# Antibody Fv edits at the surface of a bacterial plasmid stabilization protein

The starting design was an antibody Fv whose heavy chain (HC) and light chain (LC) sat on adjoining patches of a bacterial plasmid stabilization protein. All structures were predicted, and every effect on binding was inferred from those models rather than measured.

Target sequence: MKKVIFLPQAEQEMNQAAIFYDKHRQGLGREFLSMIKKGTDAISINPISYPIQRNGIRRILVGRFPYGIMYCDEEEQIVVIAVMHLHRAPDYWIHRVSEQASEYR

Starting design: VH: EVQLVESGGGLVQPGGSLRLSCAASEFTIDDYMMSWVRQAPGKGLEWVSVIDPADEISYADSVKGRFTISRDNSKNTLYLQMNSLRAEDTGVYYCARQERMGLDYWGQGTLVTVSS VL: DIQMTQSPSSLSASVGDRVTITCQASQDIISNLNWYQQKPGKAPKLLIFDAGRLATGVPSRFSASGSGTDFTFTISSLQPEDIATYYCHQTVSLPYTFGQGTRLEIK

The two are predicted to dock like this:
């Protein structure tokens, strides 16, 4: 199983969504985070099982919420690029991939 | 087994109103995205409206201002209030559950006919 | 709004034939595309989601591929029970939109 890490922007997106859902209904944010956890567990076990979207970045859909987990499958780890609300522009996260690649060179 | 059962369809004159109901069983409707989709006789599918677990709602432009989606969680029931009905609103109305952005369970539909 | 165009609008094939239906989006929808089967007088049934993932219980003769704007749905060996109208459906942005449908008949 590969270690899963979140970019700061992805972690912020996840936390903001959980806060939003909790404000609507007590405990809904915890249910959202549970679905995120199920998604990250699934990709840690078989990271190539989910479709490539762009630039080698894959997406797993988050159950009953309108969210996807955008991730990169690297040699030693999995990097979550975005926790994306699916009604946003489908490629807003693409610049995060370029920034990460620059950091590791 | 997940089931969705629509009711409330019927014959109505232009300008009239109907309220459609969709009773859900084996899952809780406020935990899922729920959509209404309609189909005019002999035509394709048209998405009408969606409500998500946070009560965010969207409508097709053709029904905005005339239709209202809602739910009663104590009855586990989704509603579509249709006002100012027009002939072009005629069709079979389906409710559907959405998971992983697919409409994975559908009701059998209820027929709405708008004519003089 | 994103327009979805299916080809062909109707098609006749024999049992055992390979059947291919295409769907073209008016703008990039990445892989946010579903396929449904609707038999006469029945509600639609989800066959494929996320451009190519089979829904639970769907036979392996159904497959799909594509990304971006061009998508393909395939029945590898047509069976009598596959007579239906097939719809593609995008969920990348509201309003969600369907293709106009492809009616499949037996020769």
């Amino acid at each position: 199983m590969k270690k899963v890490i979140f970019l700061p922007q992805a972690e912020q997106e996840m936390n903001q969504a959980a806060i939003f859902y909790d404000k609507h209904r007590q405990g809904l944010g915890r249910e959202f985070l549970s679905m995120i956890k199920k998604g990250t567990d699934a990709i840690s076990i078989n990271p190539i099982s989910y479709p490539i979207q762009r630039n080698g970045i894959r997406r797993i859909l988050v159950g009953r919420f309108p969210y996807g987990i955008m991730y990169c499958d690297e040699e030693e780890q999995i990097v979550v690029i975005a926790v994306m609300h699916l009604h946003r522009a489908p490629d807003y996260w693409i610049h995060r991939v370029s920034e990460q690649a620059s950091e590791y060179r | 087994e997940v089931q969705l059962v629509e009711s409330g369809g019927g014959l109505v004159q232009p300008g009239g109103s109907l309220r459609l109901s969709c009773a859900a069983s084996e899952f809780t409707i406020d935990d899922y995205m729920m959509s209404w989709v309609r189909q005019a006789p002999g035509k394709g599918l048209e998405w009408v409206s969606v409500i998500d677990p946070a009560d965010e709602i969207s409508y097709a432009d053709s029904v905005k201002g005339r239709f209202t989606i809602s739910r009663d969680n104590s009855k586990n029931t989704l509603y579509l209030q249709m006002n100012s009905l027009r002939a072009e609103d005629t069709g079979v109305y389906y409710c559907a559950r959405q998971e992983r952005m697919g409409l994975d369970y559908w009701g059998q539909g209820t027929l709405v006919t708008v004519s003089s | 709004d994103i327009q979805m165009t299916q080809s062909p609008s109707s098609l006749s094939a024999s049992v055992g034939d390979r059947v291919t239906i295409t769907c073209q989006a008016s703008q990039d929808i990445i892989s946010n595309l579903n396929w449904y089967q609707q038999k006469p007088g029945k509600a639609p049934k989800l066959l494929i989601f996320d451009a190519g993932r089979l829904a639970t219980g769907v036979p392996s003769r159904f497959s799909a591929s594509g990304s971006g704007t061009d998508f393909t749905f395939t029945i590898s060996s047509l069976q009598p029970e596959d007579i239906a109208t097939y719809y593609c459906h995008q969920t990348v942005s509201l309003p969600y939109t369907f293709g106009q449908g492809t009616r499949l008949e037996i020769k």

Residues are numbered sequentially along each chain, without an antibody numbering scheme. The HC lay against a helical stretch of the target, including F20, H24 and L28, and the loop from G63 to P66. HC D30 and D31 formed salt bridges with target R25, and HC D31 also paired with target R64. On the other side, LC D28 and D50 paired with target R54 and R59, respectively, while CDR-L3 met target H87 and P90. Each candidate was made from the running best and compared with it.

## 1. LC S31T, G52T and L94F

The candidate combining LC S31T, G52T and L94F ranked better than the starting design. In CDR-L1, threonine kept the serine's hydrogen bonds to target Q53 and R59 while adding a methyl group. LC T52 in CDR-L2 grazed target P51, where glycine had made no stable contact, and LC F94 in CDR-L3 lay against target H87 as leucine had. LC R53 lost its hydrogen bond to the backbone of target S49.

Fuller packing around preserved polar contacts may explain the gain, although no edit could be credited individually. All three were carried forward.

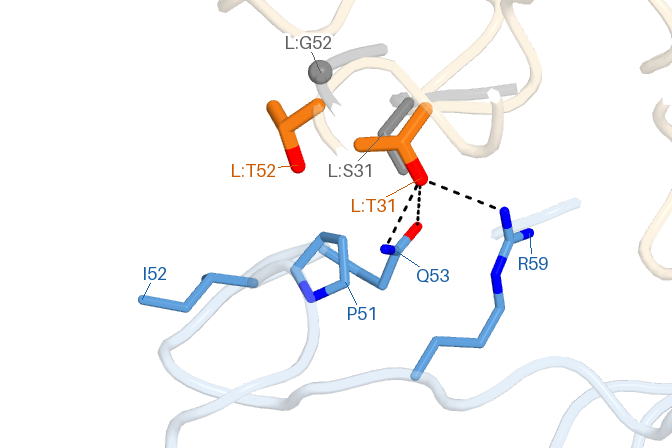
LC S31T and G52T beside target P51, I52, Q53 and R59, with old side chains in gray, new ones in orange and target residues in blue. The close-ups each come from a single predicted structure, whose polar contacts are dashed; only those that persist from model to model count as bonds in the text.

## 2. LC Y96V

LC Y96V was predicted to weaken binding. The CDR-L3 tyrosine had both hydrogen-bonded to target H87 and rested against it, whereas valine made no lasting contact with the target. A short aliphatic side chain probably lacked both the reach and the polar group needed to engage the imidazole. Tyrosine was retained.

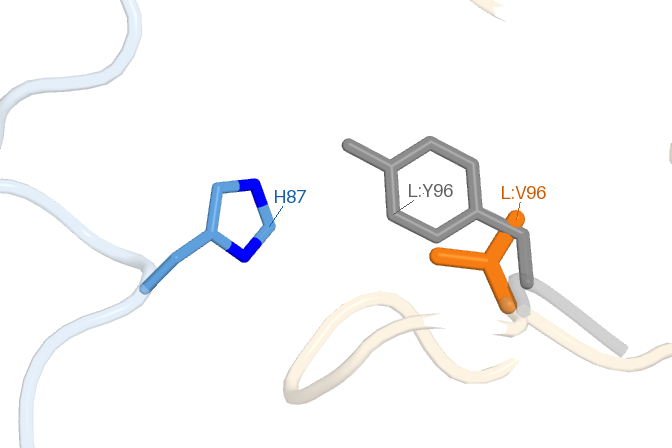
LC Y96V shown with target H87.

## 3. HC M33E

With HC M33E, the candidate was a poorer predicted binder. Methionine in CDR-H1 had packed against target P66, but glutamate only brushed P66 and H87. A proline ring offers nonpolar surface and no hydrogen-bond donor, so the carboxylate probably gave up solvation without finding a partner. The edit was dropped.

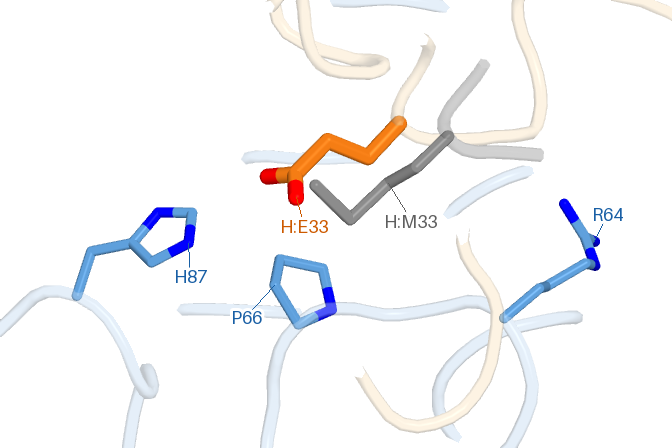
HC M33E near target R64, P66 and H87.

## 4. LC I30S

LC I30S left the ranking about the same. The CDR-L1 isoleucine had contacted target P90, and serine instead formed a hydrogen bond with target Q53. The polar contact may have offset the lost packing, suggesting that this position could use either kind of neighbor. The running best kept isoleucine.

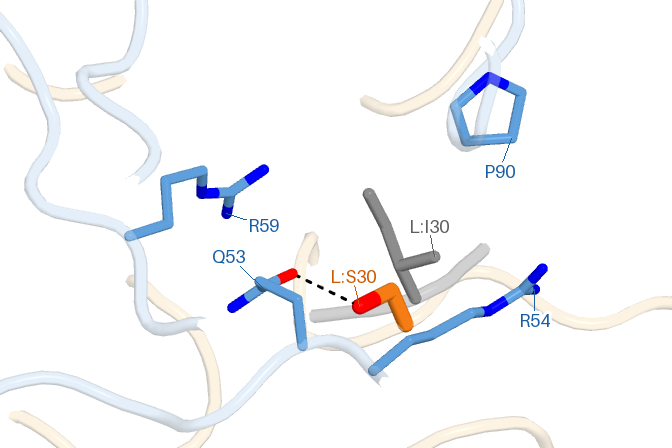
LC I30S among target Q53, R54, R59 and P90.

## 5. HC R100N

The predicted effect of HC R100N was positive. Arginine in CDR-H3 had lain against target L61 and G63, with a hydrogen bond between its backbone and that of G63. Asparagine preserved that bond and the L61 contact, and its side chain added a hydrogen bond to the G63 backbone.

A short amide is well suited to an exposed peptide group. Removing a positive charge near target R59 and R64 may also have helped. This candidate became the running best.

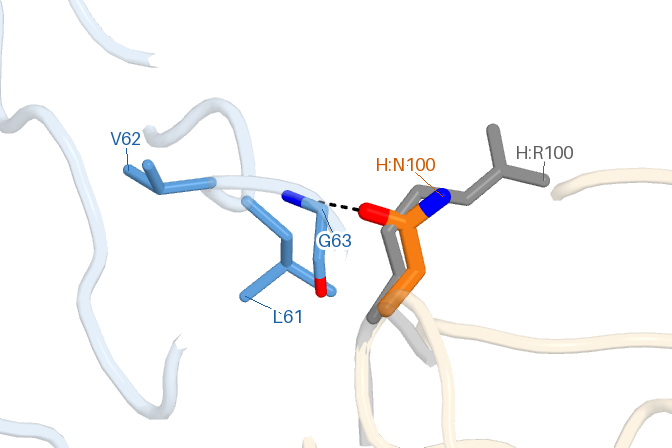
HC R100N alongside target L61, V62 and G63.

## 6. HC P53I

HC P53I was predicted to strengthen binding. In the running best, this CDR-H2 proline had contacted only target L28. Isoleucine kept that contact, extended to target R64 and F65, and made a backbone hydrogen bond to target H24, as the proline had in the starting model.

The larger, branched side chain appeared to fill a mostly nonpolar space between the target's helix and the neighboring loop. The edit was kept.

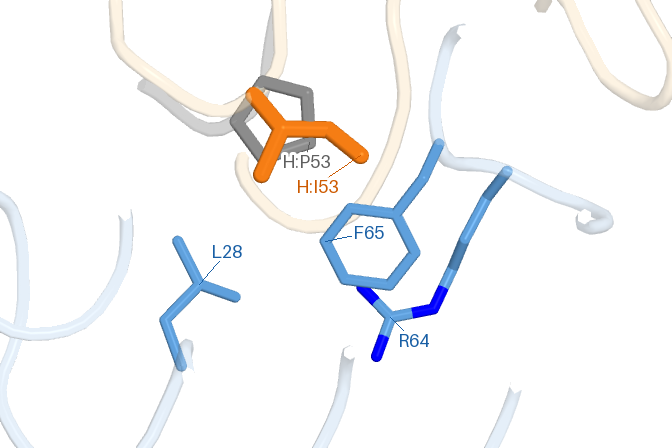
HC P53I with target L28, R64 and F65.

## 7. HC D30E and E99G

Together, HC D30E and E99G ranked far worse. In CDR-H1, HC E30 preserved the salt bridge and backbone hydrogen bond to target R25 and added packing against it. In CDR-H3, glycine lost the contact that HC E99 had made with target G63.

Other residues shifted as well. HC D31 lost its salt bridge to target R64, HC M33 left target P66, and HC I53 exchanged target L28 for Y21, although HC N100 gained packing against target G63. A more flexible CDR-H3 could have unsettled the HC, but this candidate alone could not separate the edits. The pair was discarded.

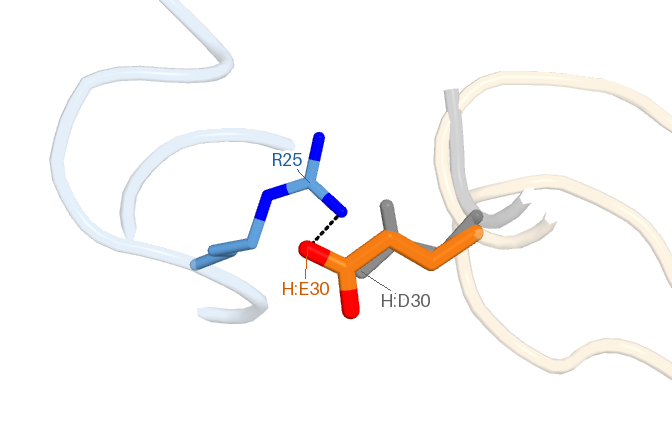
HC D30E beside target R25.

## 8. HC D30E

On its own, HC D30E had little predicted effect. Glutamate maintained the salt bridge to target R25 and packed against it, while the backbone hydrogen bond was lost. Either acidic side chain therefore seemed adequate here. By inference, the large decline in candidate 7 came from HC E99G, alone or in combination with D30E. Aspartate stayed in place.

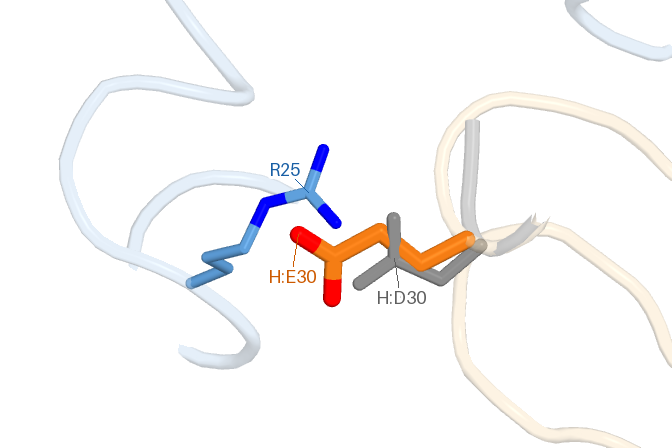
The single edit HC D30E with target R25.

## 9. HC N100P with LC N32M and V92E

A candidate carrying HC N100P, LC N32M and LC V92E ranked about level with the running best. Proline, which has no backbone NH or polar side chain, still touched target L61 but lost the hydrogen bonds to target G63. LC M32 in CDR-L1 replaced a hydrogen bond to target R59 with packing against R59 and L86. LC E92 in CDR-L3 made a backbone hydrogen bond to target H87, where valine had only skimmed L86 and H87.

Elsewhere, HC E99 gained a hydrogen bond to the target R64 backbone and HC I53 reached target Y21, while HC M101 left target P66. Gains and losses may have canceled, and none of the edits was adopted.

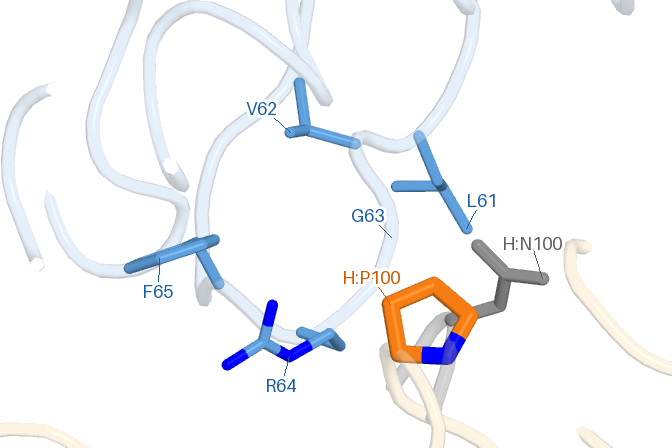
HC N100P along the target segment from L61 to F65.

## 10. LC D50Q

Predicted binding was essentially unchanged by LC D50Q. Glutamine in CDR-L2 kept the packing against target P51 and L61 and turned the salt bridge with target R59 into a hydrogen bond. LC I30 also reached target R54, and LC R53 regained its bond to the target S49 backbone. With these accompanying shifts, a neutral acceptor appeared sufficient opposite the arginine. The running best retained aspartate.

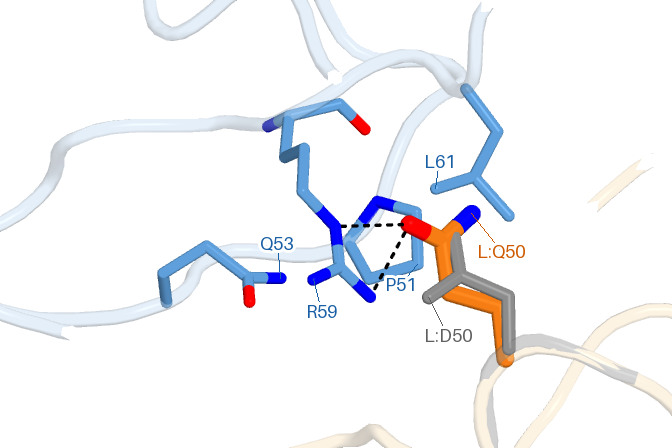
LC D50Q near target P51, Q53, R59 and L61.

## 11. LC R53Q and V92L

LC R53Q and V92L together gave a better predicted binder. Arginine in CDR-L2 had rested against target Y50 and P51. Glutamine kept the P51 contact and hydrogen-bonded to the target S49 backbone. In CDR-L3, leucine reached target P90, whereas valine had made only marginal contact with target L86 and H87. LC I30 gained contact with target R54, and LC Y96 stopped packing against target H87 but kept its hydrogen bond.

Less positive charge near an arginine-rich surface and better coverage of the proline were both plausible contributors, though neither edit was isolated. Both were carried forward.

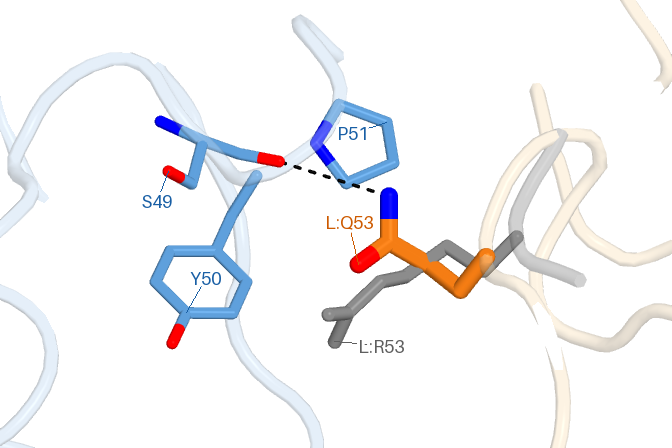
LC R53Q beside target S49, Y50 and P51.

## 12. HC M33I

HC M33I made no appreciable difference to the ranking. Isoleucine contacted target P66 as methionine had, although HC M101 lost its own contact with that proline. Set against the glutamate of candidate 3, this suggested that nonpolar character mattered more at HC position 33 than exact shape. Methionine was kept.

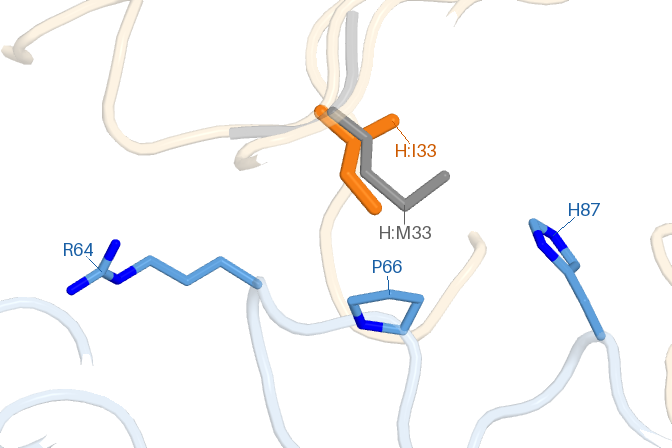
HC M33I shown with target R64, P66 and H87.

## 13. HC I53L and LC I30F

The predicted effect of HC I53L with LC I30F was neutral. Leucine held the backbone hydrogen bond to target H24 and the contacts with target R64 and F65, but lost L28. Phenylalanine remained against target Q53 and R54 but lost P90. New packing of LC T31 against target Q53 and LC Y96 against target H87 may have compensated. These hydrophobic exchanges seemed tolerated as a pair, but were not carried forward.

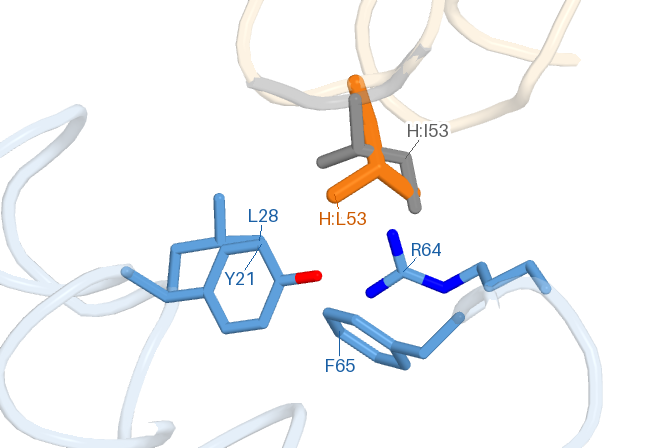
HC I53L among target Y21, L28, R64 and F65.

## 14. HC D31Q, I53L and N100W

Combining HC D31Q, I53L and N100W produced a much poorer predicted binder. HC D31 had formed salt bridges with target R25 and R64, along with packing and a backbone hydrogen bond to R64, despite lying near the like charge of target E31. Glutamine lost all of these and lay against target Y50 instead. HC L53 left its usual site and only grazed target I60. HC W100 spread across target L61, P66, Y67 and L86, and its backbone bond moved from target G63 to R64. HC D30 also lost its salt bridge to target R25.

These changes suggested that the HC had been displaced. Since leucine was tolerated in candidate 13, the lost charge, the bulky tryptophan or both were the likelier causes. The running best was unchanged.

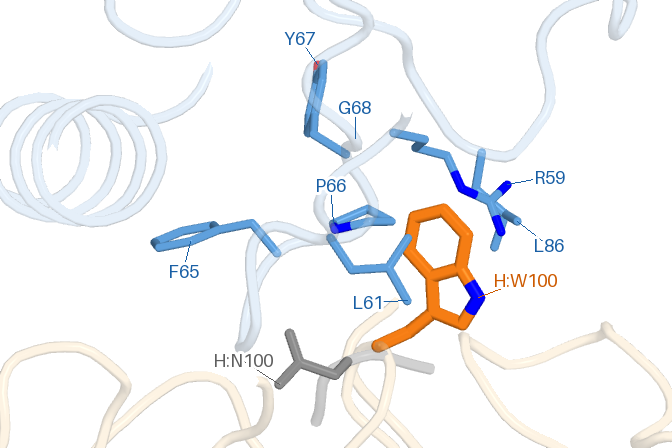
HC N100W with target R59, L61, F65, P66, Y67, G68 and L86.

## 15. HC M101D with LC T31G and L92Q

The candidate with HC M101D, LC T31G and LC L92Q ranked worse. In CDR-H3, aspartate kept the methionine's contact with target L86 and hydrogen-bonded to target H87, but lost P66. LC G31 gave up the threonine's contacts with target P51 and R59, leaving a backbone bond to target Q53. LC Q92 traded packing against target P90 for a hydrogen bond to the target R88 backbone.

LC T91 and Y96 gained contacts with target H87, while LC I30 left target R54 and LC Q53 lost its bond to target S49. The new polar contacts apparently did not repay the lost packing, though the individual costs were unresolved. All three edits were dropped.

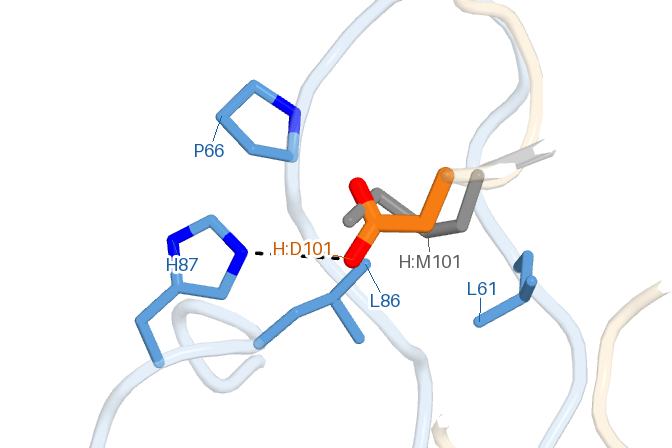
HC M101D near target L61, P66, L86 and H87.

## 16. HC I53S and LC N32D

HC I53S with LC N32D had a strongly negative predicted effect. Serine kept the backbone hydrogen bond to target H24 but lost the packing against target L28, R64 and F65. LC D32 converted a hydrogen bond with target R59 into a salt bridge, and HC M101 lost contact with target P66.

Emptying the space that isoleucine had filled was the likelier cause, consistent with candidate 6. A cost from placing another acid near LC D50 could not be excluded. Neither edit was kept.

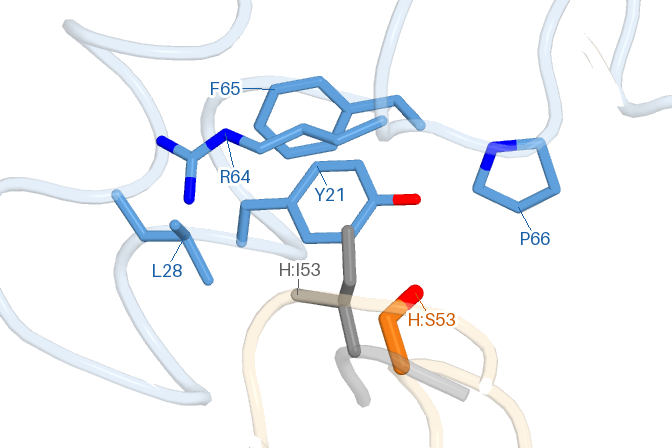
HC I53S with target Y21, L28, R64, F65 and P66.

## Final design and target preferences

Candidate 11 was the overall best. It carried HC P53I and R100N with LC S31T, G52T, R53Q, V92L and L94F, ranked far better than the starting design, and had a confidently predicted interface.

Final design: VH: EVQLVESGGGLVQPGGSLRLSCAASEFTIDDYMMSWVRQAPGKGLEWVSVIDIADEISYADSVKGRFTISRDNSKNTLYLQMNSLRAEDTGVYYCARQENMGLDYWGQGTLVTVSS VL: DIQMTQSPSSLSASVGDRVTITCQASQDIITNLNWYQQKPGKAPKLLIFDATQLATGVPSRFSASGSGTDFTFTISSLQPEDIATYYCHQTLSFPYTFGQGTRLEIK

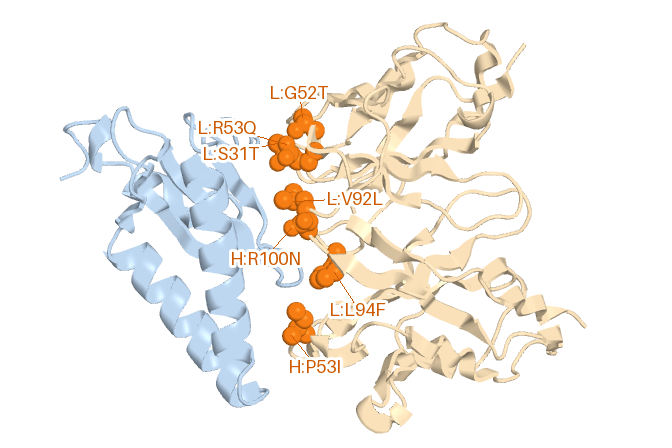
The final complex, with the target in pale blue, the binder in pale orange and side chains that differ from the start as orange spheres.

The predictions favored a sizeable aliphatic residue at HC position 53, against target L28, R64 and F65, and a nonpolar one at HC position 33, over target P66. They also favored a compact amide at HC position 100 for the target G63 backbone, and tyrosine at LC position 96 for target H87. Acidic residues at HC positions 30 and 31 faced target R25 and R64 in the best models, whereas target R59 accepted a neutral partner at LC position 50. LC position 30 tolerated varied chemistry. LC T31, T52, Q53, L92 and F94 were supported only in combination.

The models argued against a carboxylate at HC position 33 and a short aliphatic residue at LC position 96. With less certainty, because the edits came in groups, they disfavored glycine at HC position 99, serine at HC position 53, neutralizing HC D31 while adding tryptophan at HC position 100, and trading the packing around the target's prolines for polar contacts.